# Side-chain swaps in a minibinder against a helix-turn-helix protein

The target was a helix-turn-helix domain protein from unclassified Verrucomicrobiota.

Target sequence: MSQAAGSRLRALREASGLTLRELARQIGEQPTNLSYWERTGSLPRADLIIPIAQALGVTPEEILGQDKPKRAGAPGGKVRQVFEQVQKLPRRQQDKIVEVVEALLKAS

Starting binder sequence: SPLSETPEELLRMMDEAYRRAEKSPDPLEALRREVEGIYREVSRGFSPEKAEEIARKIREAKTIDQLLEVLAEMRVAYVAAYAAQ

Backbone model:
Amino acid sequence: MSQAAGSRLRALREASGLTLRELARQIGEQPTNLSYWERTGSLPRADLIIPIAQALGVTPEEILGQDKPKRAGAPGGKVRQVFEQVQKLPRRQQDKIVEVVEALLKAS
Amino acid sequence: SPLSETPEELLRMMDEAYRRAEKSPDPLEALRREVEGIYREVSRGFSPEKAEEIARKIREAKTIDQLLEVLAEMRVAYVAAYAAQ
């Protein structure tokens, strides 16, 4: 895993003002895993992408490293609304949705 | 074998060390002691240069986040050493 992805997660967390402990608490994860993911550049587990994005106030695309060109007034609310609905689904369905989103992001 | 703990066992040790330290009246110093204990168990798998660098970081850390970063650094080095044996 390249260090670029690990730098991204750390950069986003530091920009949000959260410590490793605080982010871990918000997403129900161990700080030891978060620090490891940041250092190795590993992507967090798929089920954590949306919770992390919510805790940091960023989009899943920013965490995944597939930022789109910004638009003035771009509607983040609809993407946020959809992800909030995804959180209500059984985990198996959440994992499938994340897999599809990841595939679409890699296809550009 | 020279490195008997699997990477999964090491992660479990690190998680338990953090949980114990978190409950302490002085979590920073408790975590430092825990990280020192883990260091003593795994440092023989590191180069002398890496081992000294990590020992220094443990001594100099001023925040829990810095000690968590040391744990991550040790885990990376340990995984590489374990795979190479």

All structures, and all effects of a swap on binding, were computed rather than measured.

## Helix 1 beside target Q30

When the binder was edited by R19N, it was predicted to bind the target more strongly. Position 19, on binder helix 1, only grazed target Q30, whether it held arginine or asparagine. Elsewhere, binder E69 lost its salt bridge to target R39. The swap removed a positive charge near an arginine-rich target surface, which may have helped, but the contacts themselves did not explain the gain. This variant replaced the starting design as the reference.

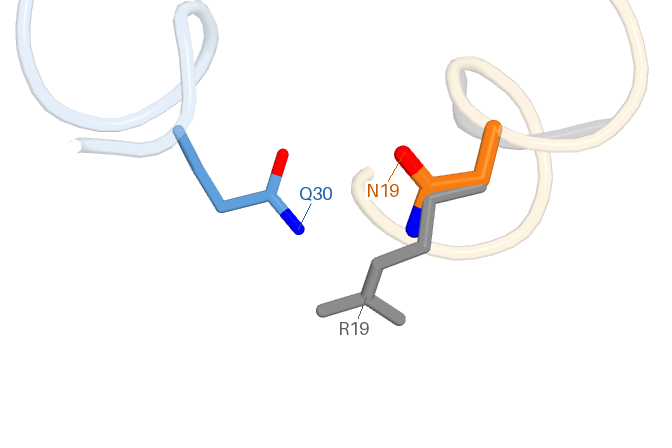
R19N near target Q30, with the old side chain in gray, the new one in orange and the target residue in blue. These views use one predicted model apiece and draw its polar contacts as dashes; a bond that most other predictions lack is treated as absent in the text.

When N19Y was applied to the reference, predicted binding went down sharply. Asparagine had made only glancing contact with target Q30, yet with tyrosine there the binder could not be placed reliably on the target. A rigid aromatic ring may fit this edge poorly, though so slight a contact offered little evidence. N19 was kept.

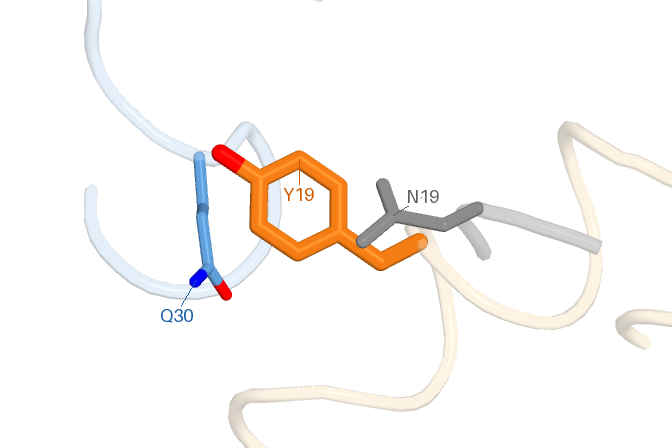
N19Y, shown with target Q30.

Predicted affinity for the N19P+R75K variant fell steeply. In the reference, binder N19 brushed target Q30, while R75, on binder helix 4, lay against target Y36. The variant gave no dependable model of the complex. Proline tends to disrupt helices, and lysine lacks the flat guanidinium group that arginine can lay on an aromatic ring, so either swap could have been responsible. Neither was carried forward.

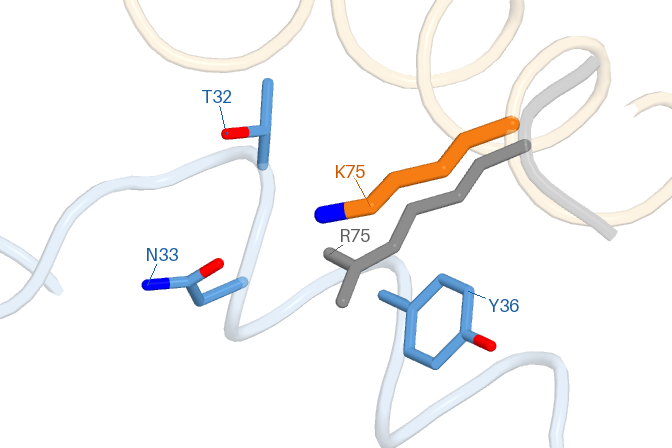
R75K, shown with target T32, N33 and Y36.

## Helix 4 along target Y36 and L20

Edited by V79E, the binder was expected to bind more strongly. Valine at this helix 4 position had scarcely reached target Y36, whereas glutamate rested against the tyrosine and formed a hydrogen bond with it. The likely benefit was a longer side chain ending in a carboxylate, a natural acceptor for a tyrosine hydroxyl. The reference now carried R19N+V79E.

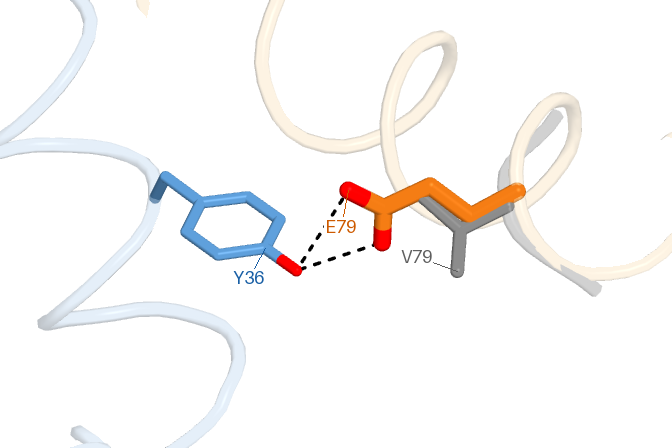
V79E, shown with target Y36.

With L68I applied, modelled binding went down. Binder L68, on helix 4, had nestled against target L20 and P31 and made a backbone hydrogen bond to target S35. Isoleucine kept the nonpolar contacts but lost that bond, and binder A72 lost contact with target R39. Binder D65 gained a hydrogen bond to the backbone of target R21 and binder E69 met target L20, but binder K57 came close to the similarly charged target R39. Isoleucine branches nearer the backbone than leucine, which may have shifted how the helix sat. L68 was retained.

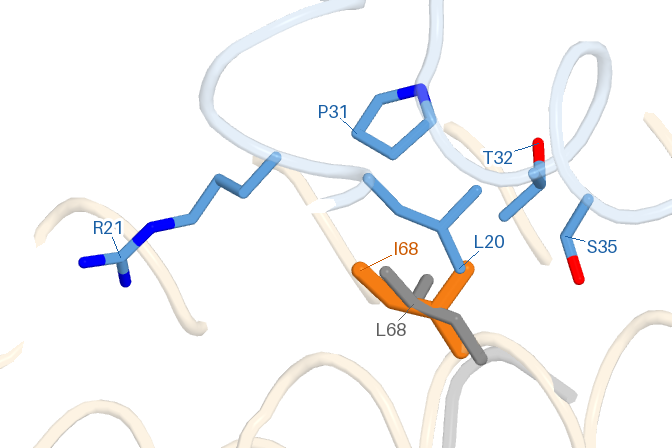
L68I among target L20, R21, P31, T32 and S35.

Predicted affinity for the R75I variant went down. Binder R75 had both leaned on target Y36 and hydrogen-bonded to target N33 in this reference. Isoleucine still met the tyrosine, but its side chain cannot form hydrogen bonds, and the link to target N33 disappeared. Nonpolar contact alone seemed unable to replace what arginine supplied, and the swap was dropped.

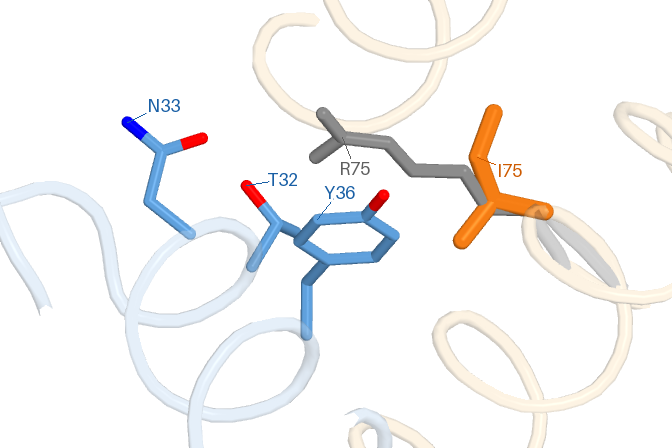
R75I, shown with target T32, N33 and Y36.

## Helices 1 and 4 facing the target's arginines

When the binder was edited by Y18D+I64V, it was predicted to bind more strongly. On helix 1, binder Y18 had lain against target R21 and P31 and hydrogen-bonded to the arginine. Aspartate gave up that packing and instead formed a salt bridge and a backbone hydrogen bond with target R21. On helix 4, binder V64 touched the same arginine, as I64 had. Binder E22 also came to rest against target R21 and formed a salt bridge with target R25, while binder E69 ended up near the negative charge of target E14.

Better charge pairing with target R21 and R25 was a plausible reason for the gain, although neither swap was tested alone. Both were carried forward, making the reference Y18D+R19N+I64V+V79E.

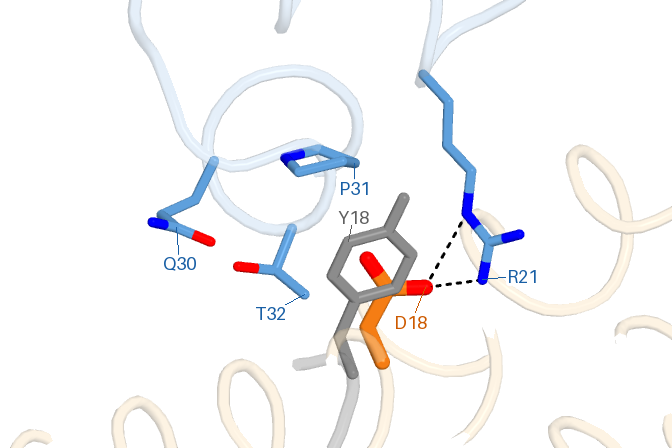
Y18D, shown with target R21, Q30, P31 and T32.

When A72R+E79D was applied, computed binding dropped a long way. The small binder A72 had fitted against target S35, Y36 and R39, and binder E79 had hydrogen-bonded to that tyrosine. No trustworthy bound arrangement emerged for the variant. Arginine at 72 would add bulk and positive charge beside target R39, while the shorter aspartate at 79 might not reach target Y36. The two effects could not be separated, and the reference stood.

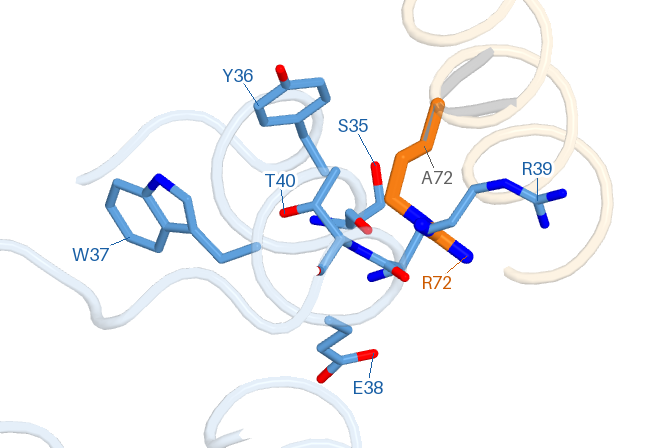
A72R, with the variant laid onto the earlier design's pose beside target S35, Y36, W37, E38, R39 and T40.

Predicted affinity for the D65I+E73D variant was far lower. Binder D65, on helix 4, had formed a salt bridge with target R13, touched target T19 and L20, and hydrogen-bonded to the backbone of that leucine. Further along the helix, binder E73 had lain against target R39 and paired with its charge. The variant's position on the target was uncertain. Isoleucine cannot make aspartate's polar contacts, and shortening the acid at 73 may have strained its salt bridge. Both swaps were discarded.

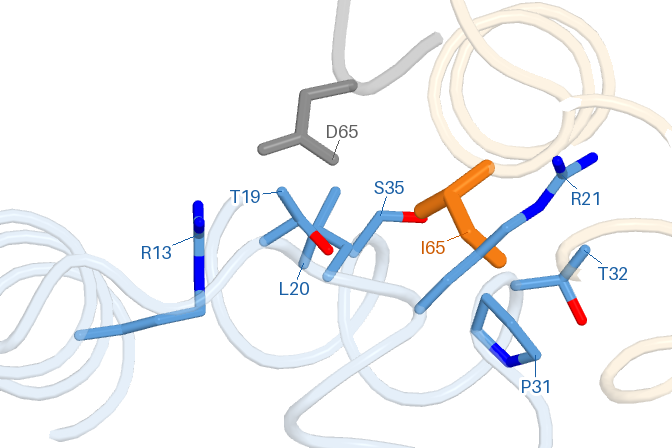
D65I, with the variant laid onto the earlier design's pose near target residues including R13, T19, L20 and R21.

Edited by M14H+E69Y, the binder was expected to bind much less strongly. M14, on binder helix 1, had only skimmed target T32. Binder E69 had formed a salt bridge with target R10, despite lying near the acidic target E14. The variant could not be placed with any certainty. Tyrosine would remove the repulsion at 69 but also the salt bridge, and histidine at 14 might disturb the binder's own packing. The cause remained open, and neither swap was kept.

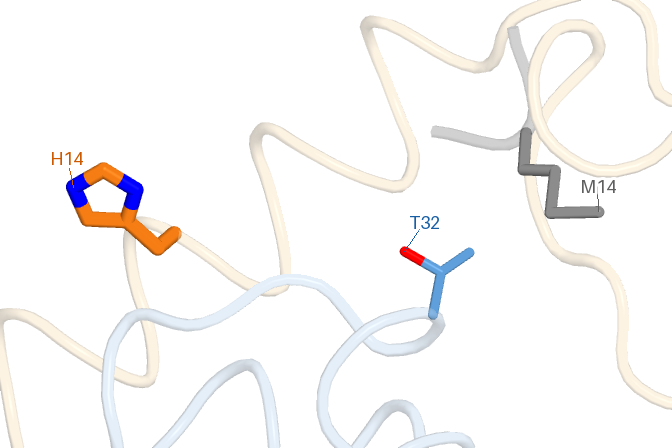
M14H, with the variant laid onto the earlier design's pose near target T32.

## Binder position 18 and target R21

When D18E was applied, predicted binding went down sharply. Glutamate preserved the salt bridge with target R21 and added contact with target P31, but the backbone hydrogen bond to the arginine was gone. Binder A72 also lost contact with target Y36. Since the charge was unchanged, the result suggested that geometry mattered here, with an extra methylene enough to alter the fit. D18 stayed.

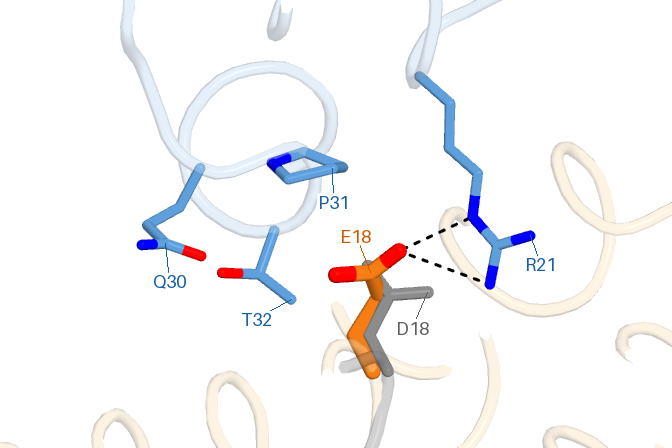
D18E, shown with target R21, Q30, P31 and T32.

Predicted affinity for the D18L variant fell far below that of the reference. Leucine settled against target P31 and made neither the salt bridge nor the backbone hydrogen bond to target R21. Binder E22 moved its salt bridge from target R25 to target R21 and no longer packed against the latter. A nonpolar contact with proline apparently could not make up for the lost polar network, and the swap was set aside.

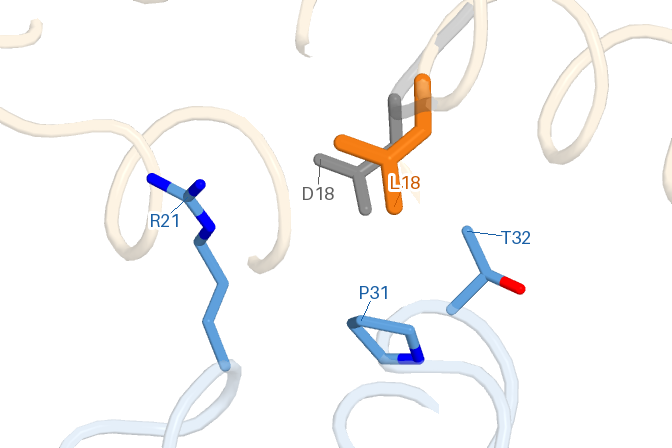
D18L, shown with target R21, P31 and T32.

When the binder was edited by D18Y+A72L, it was predicted to bind far more weakly. No reliable complex was obtained. Restoring the starting tyrosine at 18 removed the acid that had paired with target R21, while leucine at 72 put a larger side chain where alanine had sat close to target S35, Y36 and R39. Crowding at 72 would also fit the A72R+E79D result, but that position was never changed alone. The reference was unchanged.

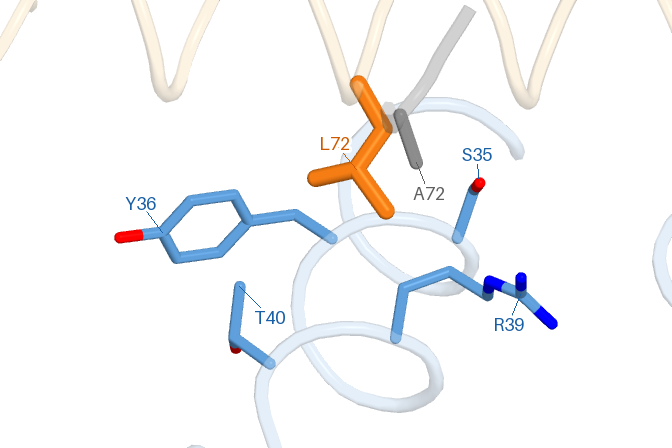
A72L, shown with target S35, Y36, R39 and T40.

## Helix 4 opposite target N33, Y36 and R13

With R75F applied, modelled binding dropped steeply. Phenylalanine stayed against target Y36 but lost arginine's hydrogen bond to target N33. Binder A72 also lost contact with the tyrosine, and binder E69 was no longer close to target E14. Neither an aromatic partner for target Y36 nor relief from that repulsion appeared to offset the losses, so R75 was kept.

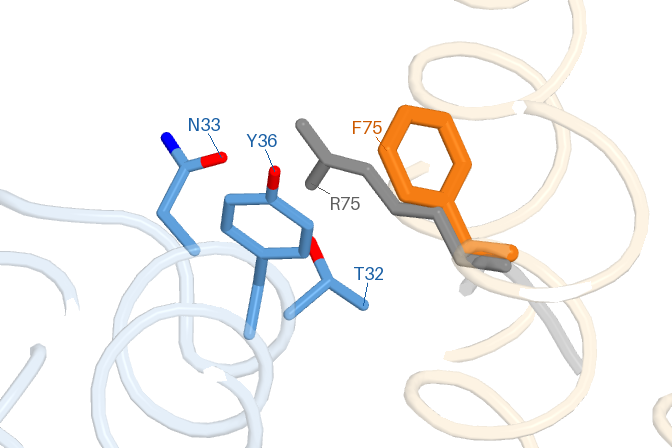
R75F, shown with target T32, N33 and Y36.

Predicted affinity for the D65W variant went down by a wide margin. The swap removed the carboxylate that had paired with target R13 and accepted a hydrogen bond from the backbone of target L20, and the binder had no well-defined position on the target. Unlike D65I+E73D, this variant isolated position 65. Both results were consistent with a need for a small acid there, although tryptophan's bulk may have added to the loss. D65 was retained.

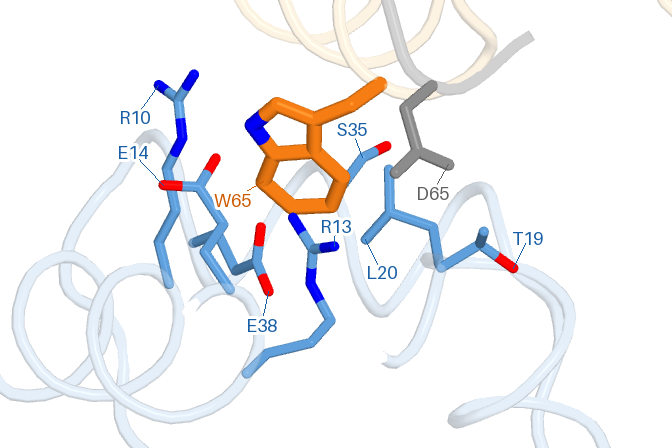
D65W, with the variant laid onto the earlier design's pose near target residues including R10, R13, E14, T19 and L20.

Edited by L11H+R75I, the binder was expected to bind much less strongly. L11, on binder helix 1, had been in marginal contact with target T32 and N33, and binder R75 had engaged target N33 and Y36. The modelled complex was too uncertain for new contacts to be read. R75I alone had cost less on an earlier reference, so the polar histidine may have added a penalty, perhaps within the binder's fold. Neither swap was adopted.

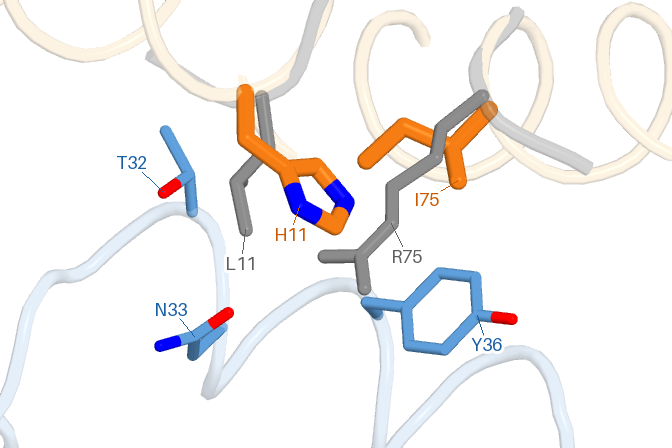
L11H+R75I, with the variant laid onto the earlier design's pose near target T32, N33 and Y36.

When R75L was applied, computed binding fell sharply. Leucine could not supply arginine's hydrogen bond to target N33, and no dependable bound structure showed whether it still met target Y36. The missing donor fitted the other nonpolar swaps at 75, but the contacts did not explain why the loss was so large. The reference again kept R75.

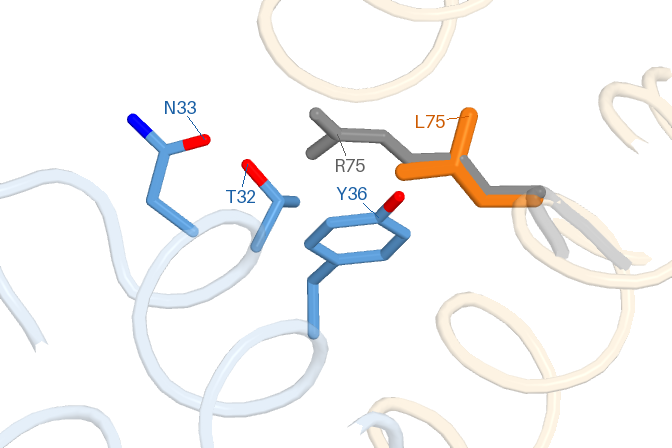
R75L, with the variant laid onto the earlier design's pose near target T32, N33 and Y36.

Predicted affinity for the R75I variant, this time made from the reference containing Y18D+I64V, went down. As before, isoleucine kept contact with target Y36 and lost the hydrogen bond to target N33. Here binder A72 also parted from the tyrosine. The drop was smaller than for L11H+R75I on the same reference, which supported an added cost from L11H in that pair. The swap was not kept.

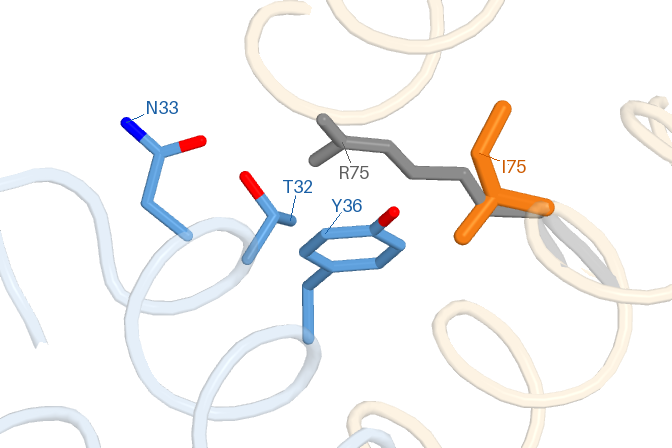
R75I beside target T32, N33 and Y36.

## The interface as a whole

The best design overall was Y18D+R19N+I64V+V79E. It was predicted to bind far better than the starting design, and its interface was modelled with confidence.

Final binder sequence: SPLSETPEELLRMMDEADNRAEKSPDPLEALRREVEGIYREVSRGFSPEKAEEIARKIREAKTVDQLLEVLAEMRVAYEAAYAAQ

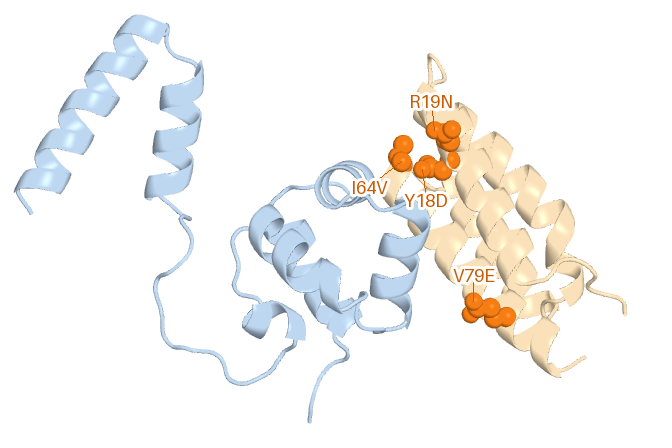
The whole final complex, with the target in pale blue, the binder in pale orange and the side chains that differ from the start as orange spheres.

The predictions favored a binder that met the target's arginines with acids. On helix 1, D18 and E22 paired with target R21 and R25. On helix 4, D65, E69 and E73 paired with target R13, R10 and R39, respectively. Single swaps supported aspartate at 18 and 65 most directly, and at 18 even glutamate was strongly disfavored.

Alongside these charges, the favored design placed V64 against target R21, L68 against target L20 and P31, and a small A72 against target S35, Y36 and R39. Around target Y36, the predictions preferred long side chains that could both pack and hydrogen-bond: binder R75, which also reached target N33, and binder E79, which bonded to the tyrosine itself. Binder V76 also lay against target Y36, and binder D15 hydrogen-bonded to target T32, though neither was varied. At the edge, asparagine was preferred over arginine or tyrosine at binder position 19.

The predictions argued against replacing the aspartates at binder positions 18 and 65 with nonpolar residues, putting isoleucine at 68, or using a nonpolar residue at 75. Bulk at 72, shorter acids at 73 and 79, tyrosine at 69 and proline in helix 1 were also suspect, but were seen only in paired swaps. Overall, the models favored matching charge, side-chain length and hydrogen bonding to this target over adding hydrophobic bulk.